A minibinder against a Patescibacteria acetyltransferase

The target is 2,3,4,5-tetrahydropyridine-2,6-dicarboxylate N-acetyltransferase from the Patescibacteria group, possibly just one domain: MGTRFYHPSGIQIGDGTIIGEYATLDGRGRLTIGNHVDMASQVMLYTSEHDLGDAHFSPIIAPVTIEDYVFIGPRSIILPGVTIGKGAIVAAGAVVTKDVPTMTIVGGVPAKEIGKRAGDIGYRLGRAALFR

The starting binder has 68 residues: MARIEIDSSGLDPGASIEIETDNGTVLEIVHSEEPLYVDVPSEDVEPIRKMLKATSAMHIKNPVREVR

Computed backbone of the complex, before any changes:
Amino acid sequence: MGTRFYHPSGIQIGDGTIIGEYATLDGRGRLTIGNHVDMASQVMLYTSEHDLGDAHFSPIIAPVTIEDYVFIGPRSIILPGVTIGKGAIVAAGAVVTKDVPTMTIVGGVPAKEIGKRAGDIGYRLGRAALFR
Amino acid sequence: MARIEIDSSGLDPGASIEIETDNGTVLEIVHSEEPLYVDVPSEDVEPIRKMLKATSAMHIKNPVREVR
């Protein structure tokens, strides 16, 4: 099973961005991915989900925005309505339920800040993923 | 409708790419040395091209060509 795109007309992907294998990209609620984003394998970006606080589990549809130079580690899940700020890092296996500030490293389930990104993001390699 | 040629010879063996559009197009693309020809709504051509180009398992820069 490989990478799956739902409603690609709702997906924007910037220059130099690489989508890993076995990913799920959900464009139903508008998915905007910026430039030089590096997504490792098995990353899931959802723009729709069910509202667990609603008796009928009505769908929640909300946009996801991944800003420039973000790295998203393998097996991570990004939930509807989340913005991941420029240069942020999502550690492997994280479930991101809230916005991530610029240059911030988050991890865990639910994801919490675990550090800040150092230095110069100009080292990114385009199509080559640095780590999967 | 547009007829497109998809060159999946650069897709890693064992990888697949699945695309479902708003306009009823459902594609599964696997490695093949022979091109795949499909008819899709014209508005689906560019979204399909963009998704295929962005996928790390696809090693061809221009995997989609409109025929004629």

The site lies near the target's N terminus. The binder's second strand pairs with the target backbone at T3, F5 and H7, its first helix covers target F5, P8, I11 and I13, and the following loop meets target I19 and E21. Every structure and binding outcome here comes from computation rather than experiment. Each variant is built on the current lead, initially the starting design.

The first variant combines M51Y and T55W. Binder M51, in the helix, rests on target F5, P8, I11 and I13, while loop residue T55 grazes target T3, F5 and I19. With these mutations, the modelled complex seems far more loosely bound. No reliable pose emerges; perhaps the rings are too bulky here.

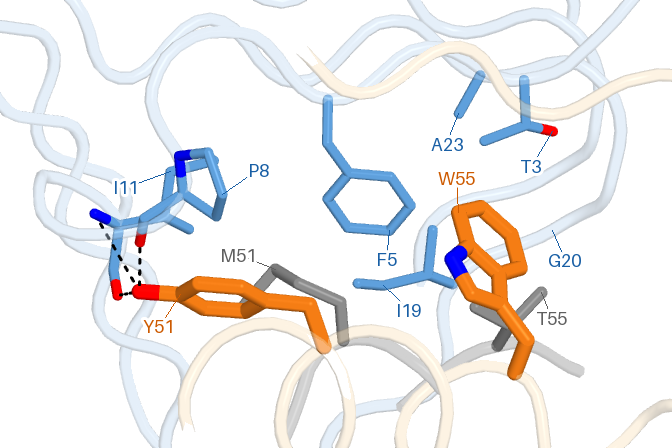
M51Y and T55W near target F5, P8 and I19, with old side chains gray, new ones orange and target residues blue. Only one of the repeated predictions is pictured each time, with dashes for its possible hydrogen bonds; only those that persist from model to model count as bonds in the text.

Next come I17L, E18D and I19V in the pairing strand. Both binder isoleucines touch target F5, and E18 forms a salt bridge with target R4. The variant is predicted to perform worse than the current lead. Its placement is uncertain, so contacts cannot explain why.

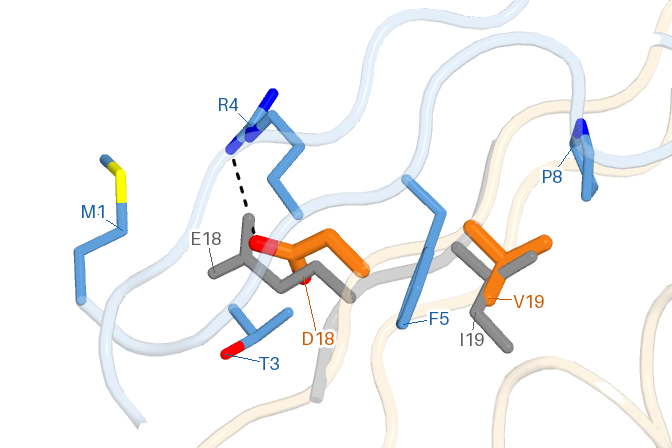
E18D and I19V near target R4, F5 and P8.

I19W, A54L and M58Q follow. Binder I19 lies against target F5 and P8, helix residue A54 meets target I13, and loop residue M58 has no lasting contact. On this prediction, binding would be far weaker. There is no dependable pose, though crowding at 19 or 54 is plausible.

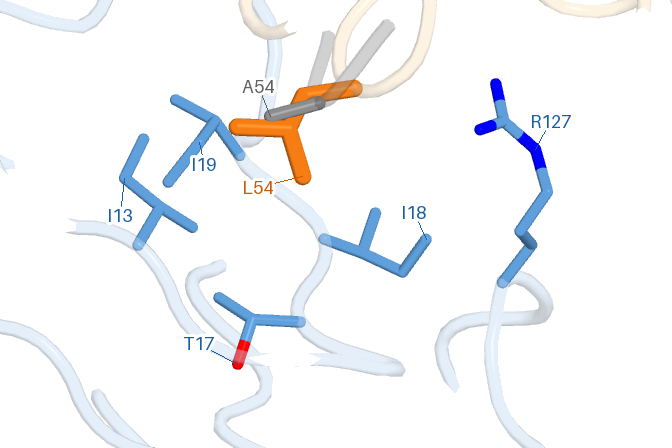
A54L, laid onto the earlier design's pose, near target I13, T17 and I19.

I19Y comes with P47M, in the helix against target P8 and S9, and S56E, where serine hydrogen-bonds to the backbone of target I19. The computed complex seems more loosely bound. The binder finds no convincing position, and any of the mutations could be responsible.

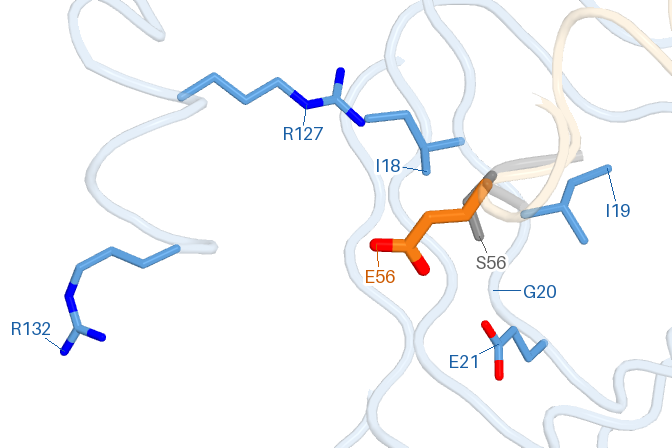
S56E near target I19, G20 and E21.

E18L, I19A and E20M alter strand residues that touch target R4, F5 and Y6 respectively. The variant is predicted to perform on par with the current lead and is not kept. The salt bridge goes and binder A19 hardly reaches target F5, but the strand pairing survives. New helix contacts with target P8 and S9 may offset the losses.

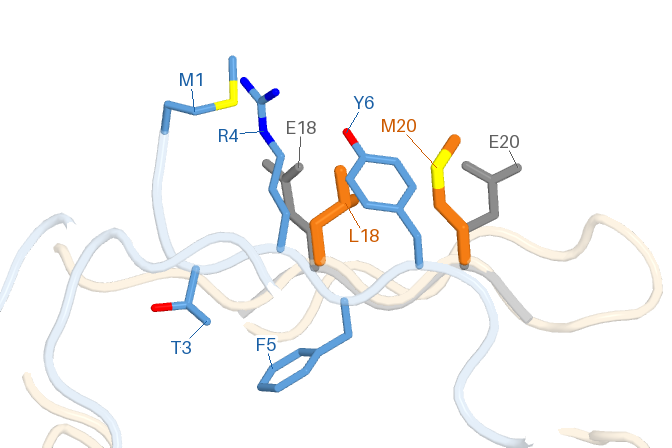
E20M and E18L near target R4, F5 and Y6.

E18D shortens the partner of target R4, and S56A removes the hydroxyl bonded to target I19. Predicted binding is essentially no different. Binder D18 keeps the salt bridge and A56 keeps the backbone hydrogen bond, suggesting that the hydroxyl is dispensable.

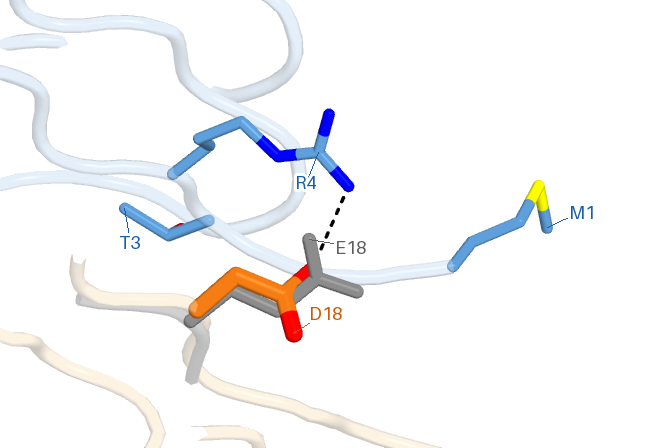
E18D near target M1, T3 and R4.

I17M, E18D and I19W revisit the strand along target R4, F5 and P8. The modelled complex seems more loosely bound, and its geometry is unreliable. Since E18D was just tolerated, suspicion falls on the isoleucine replacements.

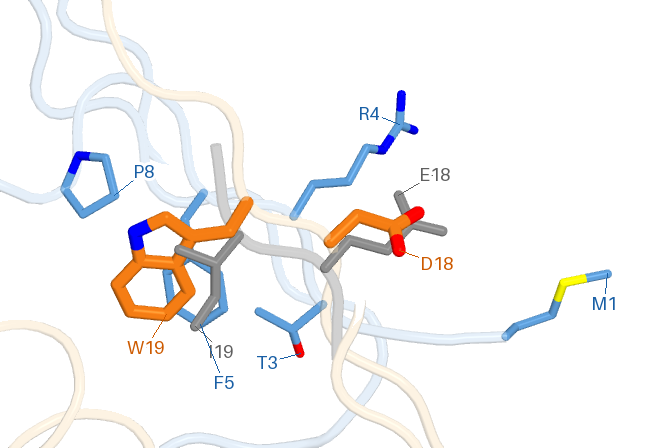
E18D and I19W near target R4, F5 and P8.

I17V and M51S shrink side chains on target F5, while D22E lengthens a loop residue hydrogen-bonded to target H7 and S9. The variant is expected to perform about as well as the current lead, which stays. Binder V17 still touches target F5, S51 retains only that partner, and E22 loses the bond to target H7. The contacts do not explain why this costs so little.

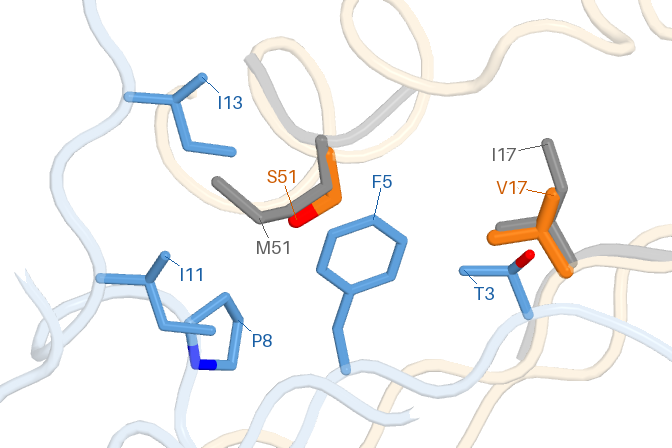
M51S and I17V near target F5, P8, I11 and I13.

K53I and A54G change the helix end, where K53 has no persistent partner and A54 touches target I13 and bonds to the backbone of target I19. On this prediction, binding would be weaker. The pose is unresolved, but glycine's flexibility might loosen the helix.

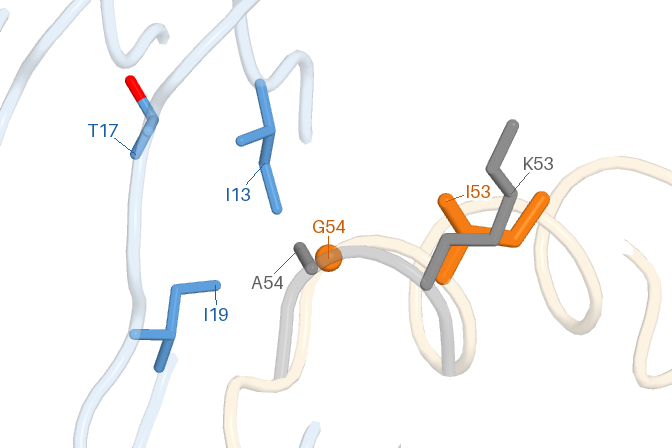
A54G and K53I near target I13, T17 and I19.

I17V and E18L are now paired, at positions touching target F5 and R4. The computed complex seems about as tightly bound as the lead. Packing and strand pairing persist without the salt bridge, again suggesting that binder position 18 needs no charge.

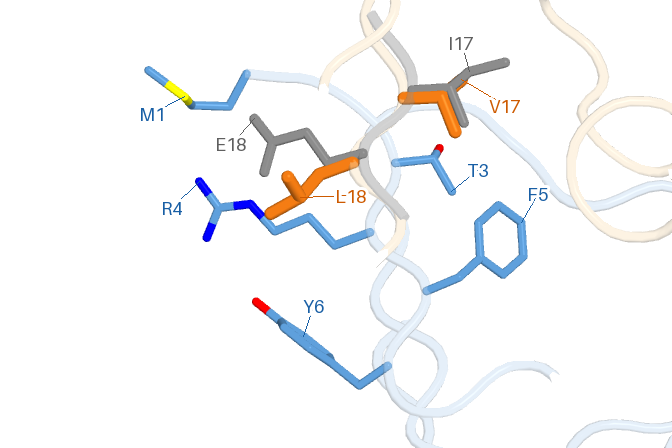
E18L and I17V near target T3, R4 and F5.

E20I and A54Y replace residues lying against target Y6 and I13. Predicted performance is on par with the current lead, so neither is retained. Binder I20 also reaches target R4, and Y54 hydrogen-bonds to the backbone of target I13. A large ring can apparently fit at 54, though the extra contacts bring no net gain.

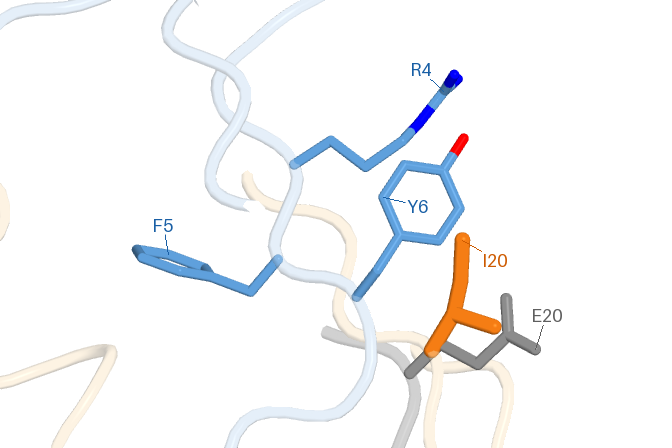
E20I near target R4, F5 and Y6.

P47S and A57S alter the helix proline on target P8 and S9 and the loop alanine on target E21. Together they would make predicted binding far stronger, and this becomes the current lead. Binder S47 hydrogen-bonds to the backbone of target P8 and I11, S57 stays on target E21, and binder D22 and D44 gain contacts with target S9 and P8 respectively. A better fit around this short target helix may be the reason, but neither mutation is isolated.

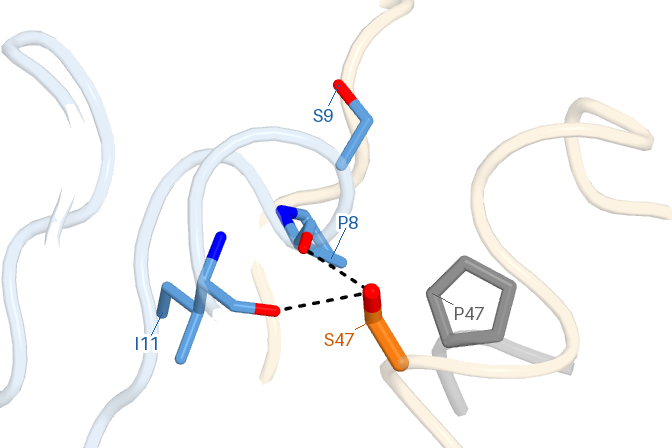
P47S near target P8, S9 and I11.

On that background, E43Q changes a helix residue skimming target S9, and S47T adds a methyl to the serine bonded to target P8 and I11. The modelled complex seems far more loosely bound, with no trustworthy pose. Threonine's branch may fit poorly, or the lost charge may matter.

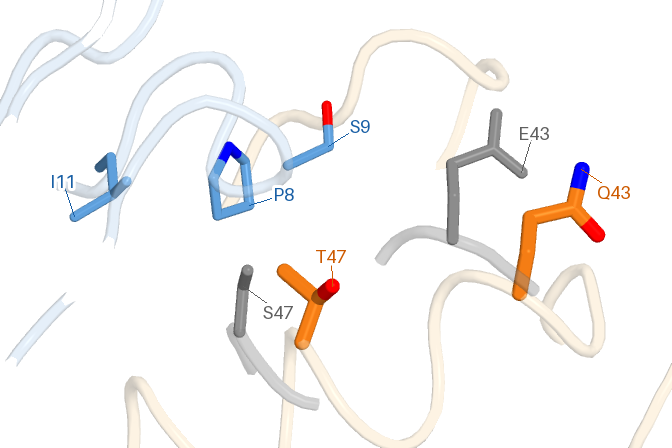
S47T and E43Q near target P8, S9 and I11.

E18I, N23D and S47P replace the salt bridge partner of target R4, a loop residue without stable contacts, and the serine bonded to target P8 and I11. The variant is predicted to perform better than the current lead and replaces it, carrying A57S along. Binder I18 keeps the pairing and lies against target R4, D23 remains unengaged, and P47 touches target P8 without serine's hydrogen bonds. Binder K50 leaves target I13 for a salt bridge with target D15. That bridge and isoleucine's preference for strands could both contribute.

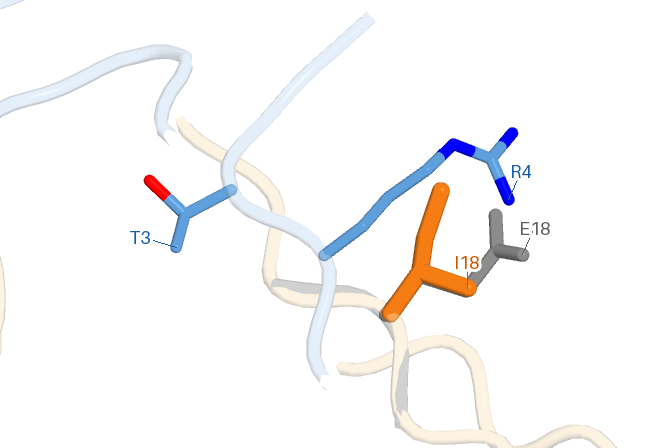
E18I near target T3 and R4.

I18Y, T21Y and D44Q come next. Binder I18 contacts target R4, strand residue T21 brushes target P8, and helix residue D44 touches target P8 and bonds to the backbone of target S9. On this prediction, binding would be far weaker. Both tyrosines find packing, but binder S16 loses its hydrogen bond to target G2, and positions 22 and 44 lose theirs to target S9. The added bulk probably cannot repay those losses.

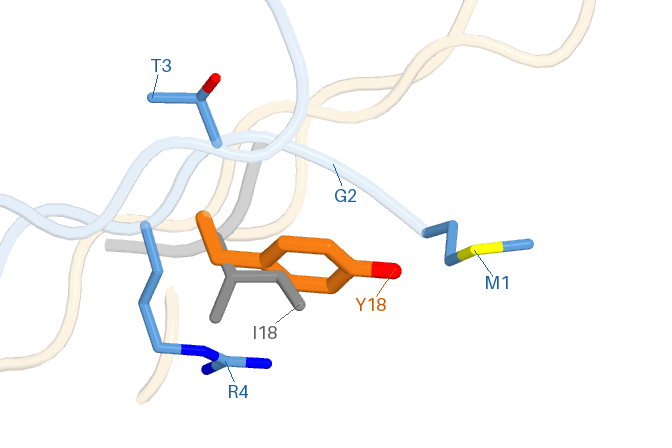
I18Y near target G2, T3 and R4.

I17L and P47S change residues resting on target F5 and P8. The computed complex seems far more loosely bound. Binder S47 regains its hydrogen bonds, but L17 shifts from target F5 to T3, and the bridge to target D15 disappears. Serine at 47 is thus no guarantee of improvement; leucine, also present in an earlier setback, may be the liability.

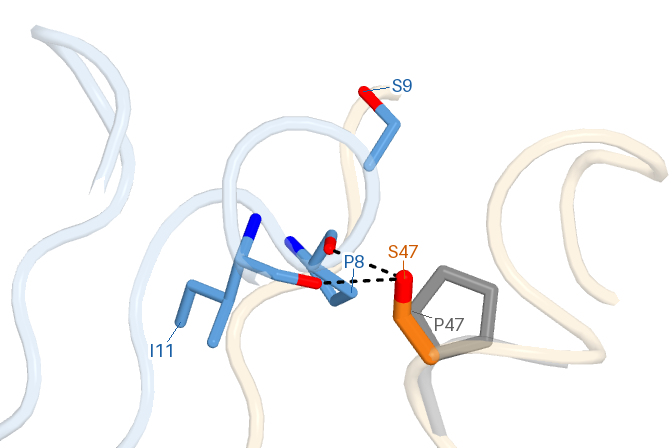
P47S near target P8, S9 and I11.

S16M removes a strand hydroxyl bonded to target G2, while E43L and D44S remove acids beside target S9 and P8. The variant is predicted to perform worse than the current lead. Binder M16 keeps only its backbone pairing, L43 and S44 scarcely reach the target, and D22 loses its bond to target H7. The thinner polar network is a likely cause.

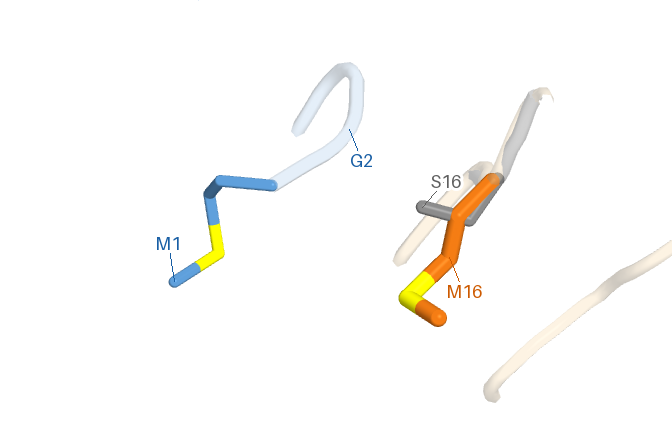
S16M near target M1 and G2.

D22A removes the carboxylate bonded to target H7 and S9, and L52R changes a helix residue with no regular target contact. Predicted binding is far weaker. Binder A22 merely touches target H7, and distant S56 loses its bonds to target I19. Losing the carboxylate is a plausible cause, although arginine could also disturb the helix.

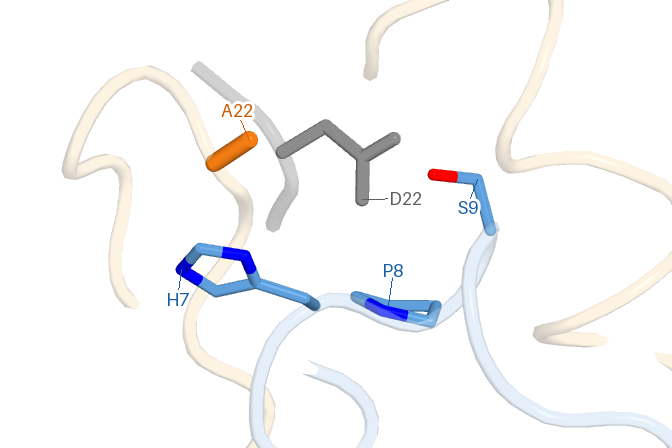
D22A near target H7, P8 and S9.

I17V, I19A and E20T shorten strand side chains lying on target F5, P8 and Y6. The modelled complex seems far more loosely bound. Binder V17 and T20 keep their contacts, while A19 leaves target P8 and only grazes F5. I17V and I19A were each tolerated in earlier variants, so the cost may come from combining them, from E20T or from the changed background.

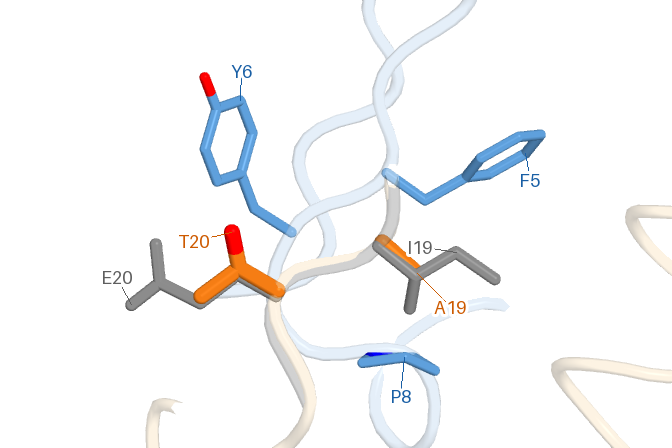
E20T and I19A near target F5, Y6 and P8.

The best design overall carries E18I, N23D and A57S, has a confidently modelled interface, and is predicted to bind far better than the start: MARIEIDSSGLDPGASIIIETDDGTVLEIVHSEEPLYVDVPSEDVEPIRKMLKATSSMHIKNPVREVR

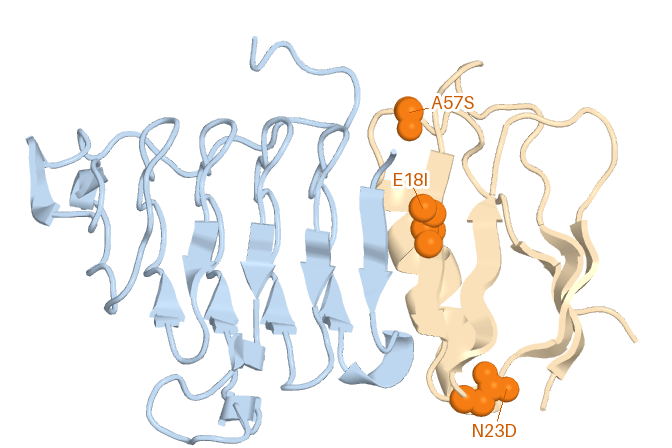
The whole final complex, with the target pale blue, the binder pale orange and side chains differing from the start as orange spheres.

The predictions favor a binder strand whose positions 16, 18 and 20 pair with the backbone of target T3, F5 and H7. Position 18 can be acidic or aliphatic, with isoleucine in the best design, and 20 accepts glutamate, methionine or isoleucine. Isoleucines at binder 17 and 19, together with M51, cover the hydrophobic patch around target F5 and P8, though smaller residues are sometimes tolerated.

Around that patch, the models favor hydrogen-bonding acids at binder 22 and 44 for the target's H7 to S9 stretch, proline or, depending on background, serine at 47, and lysine at 50 within reach of target D15. Binder 54 and 56 hold target I19 through the backbone, and serine at 57 is common to both improved designs. The changes to avoid, all judged in combination, are aromatics at binder 19, leucine or methionine at 17, glycine at 54, trimming 17, 19 and 20 together, and stripping the acids near target S9.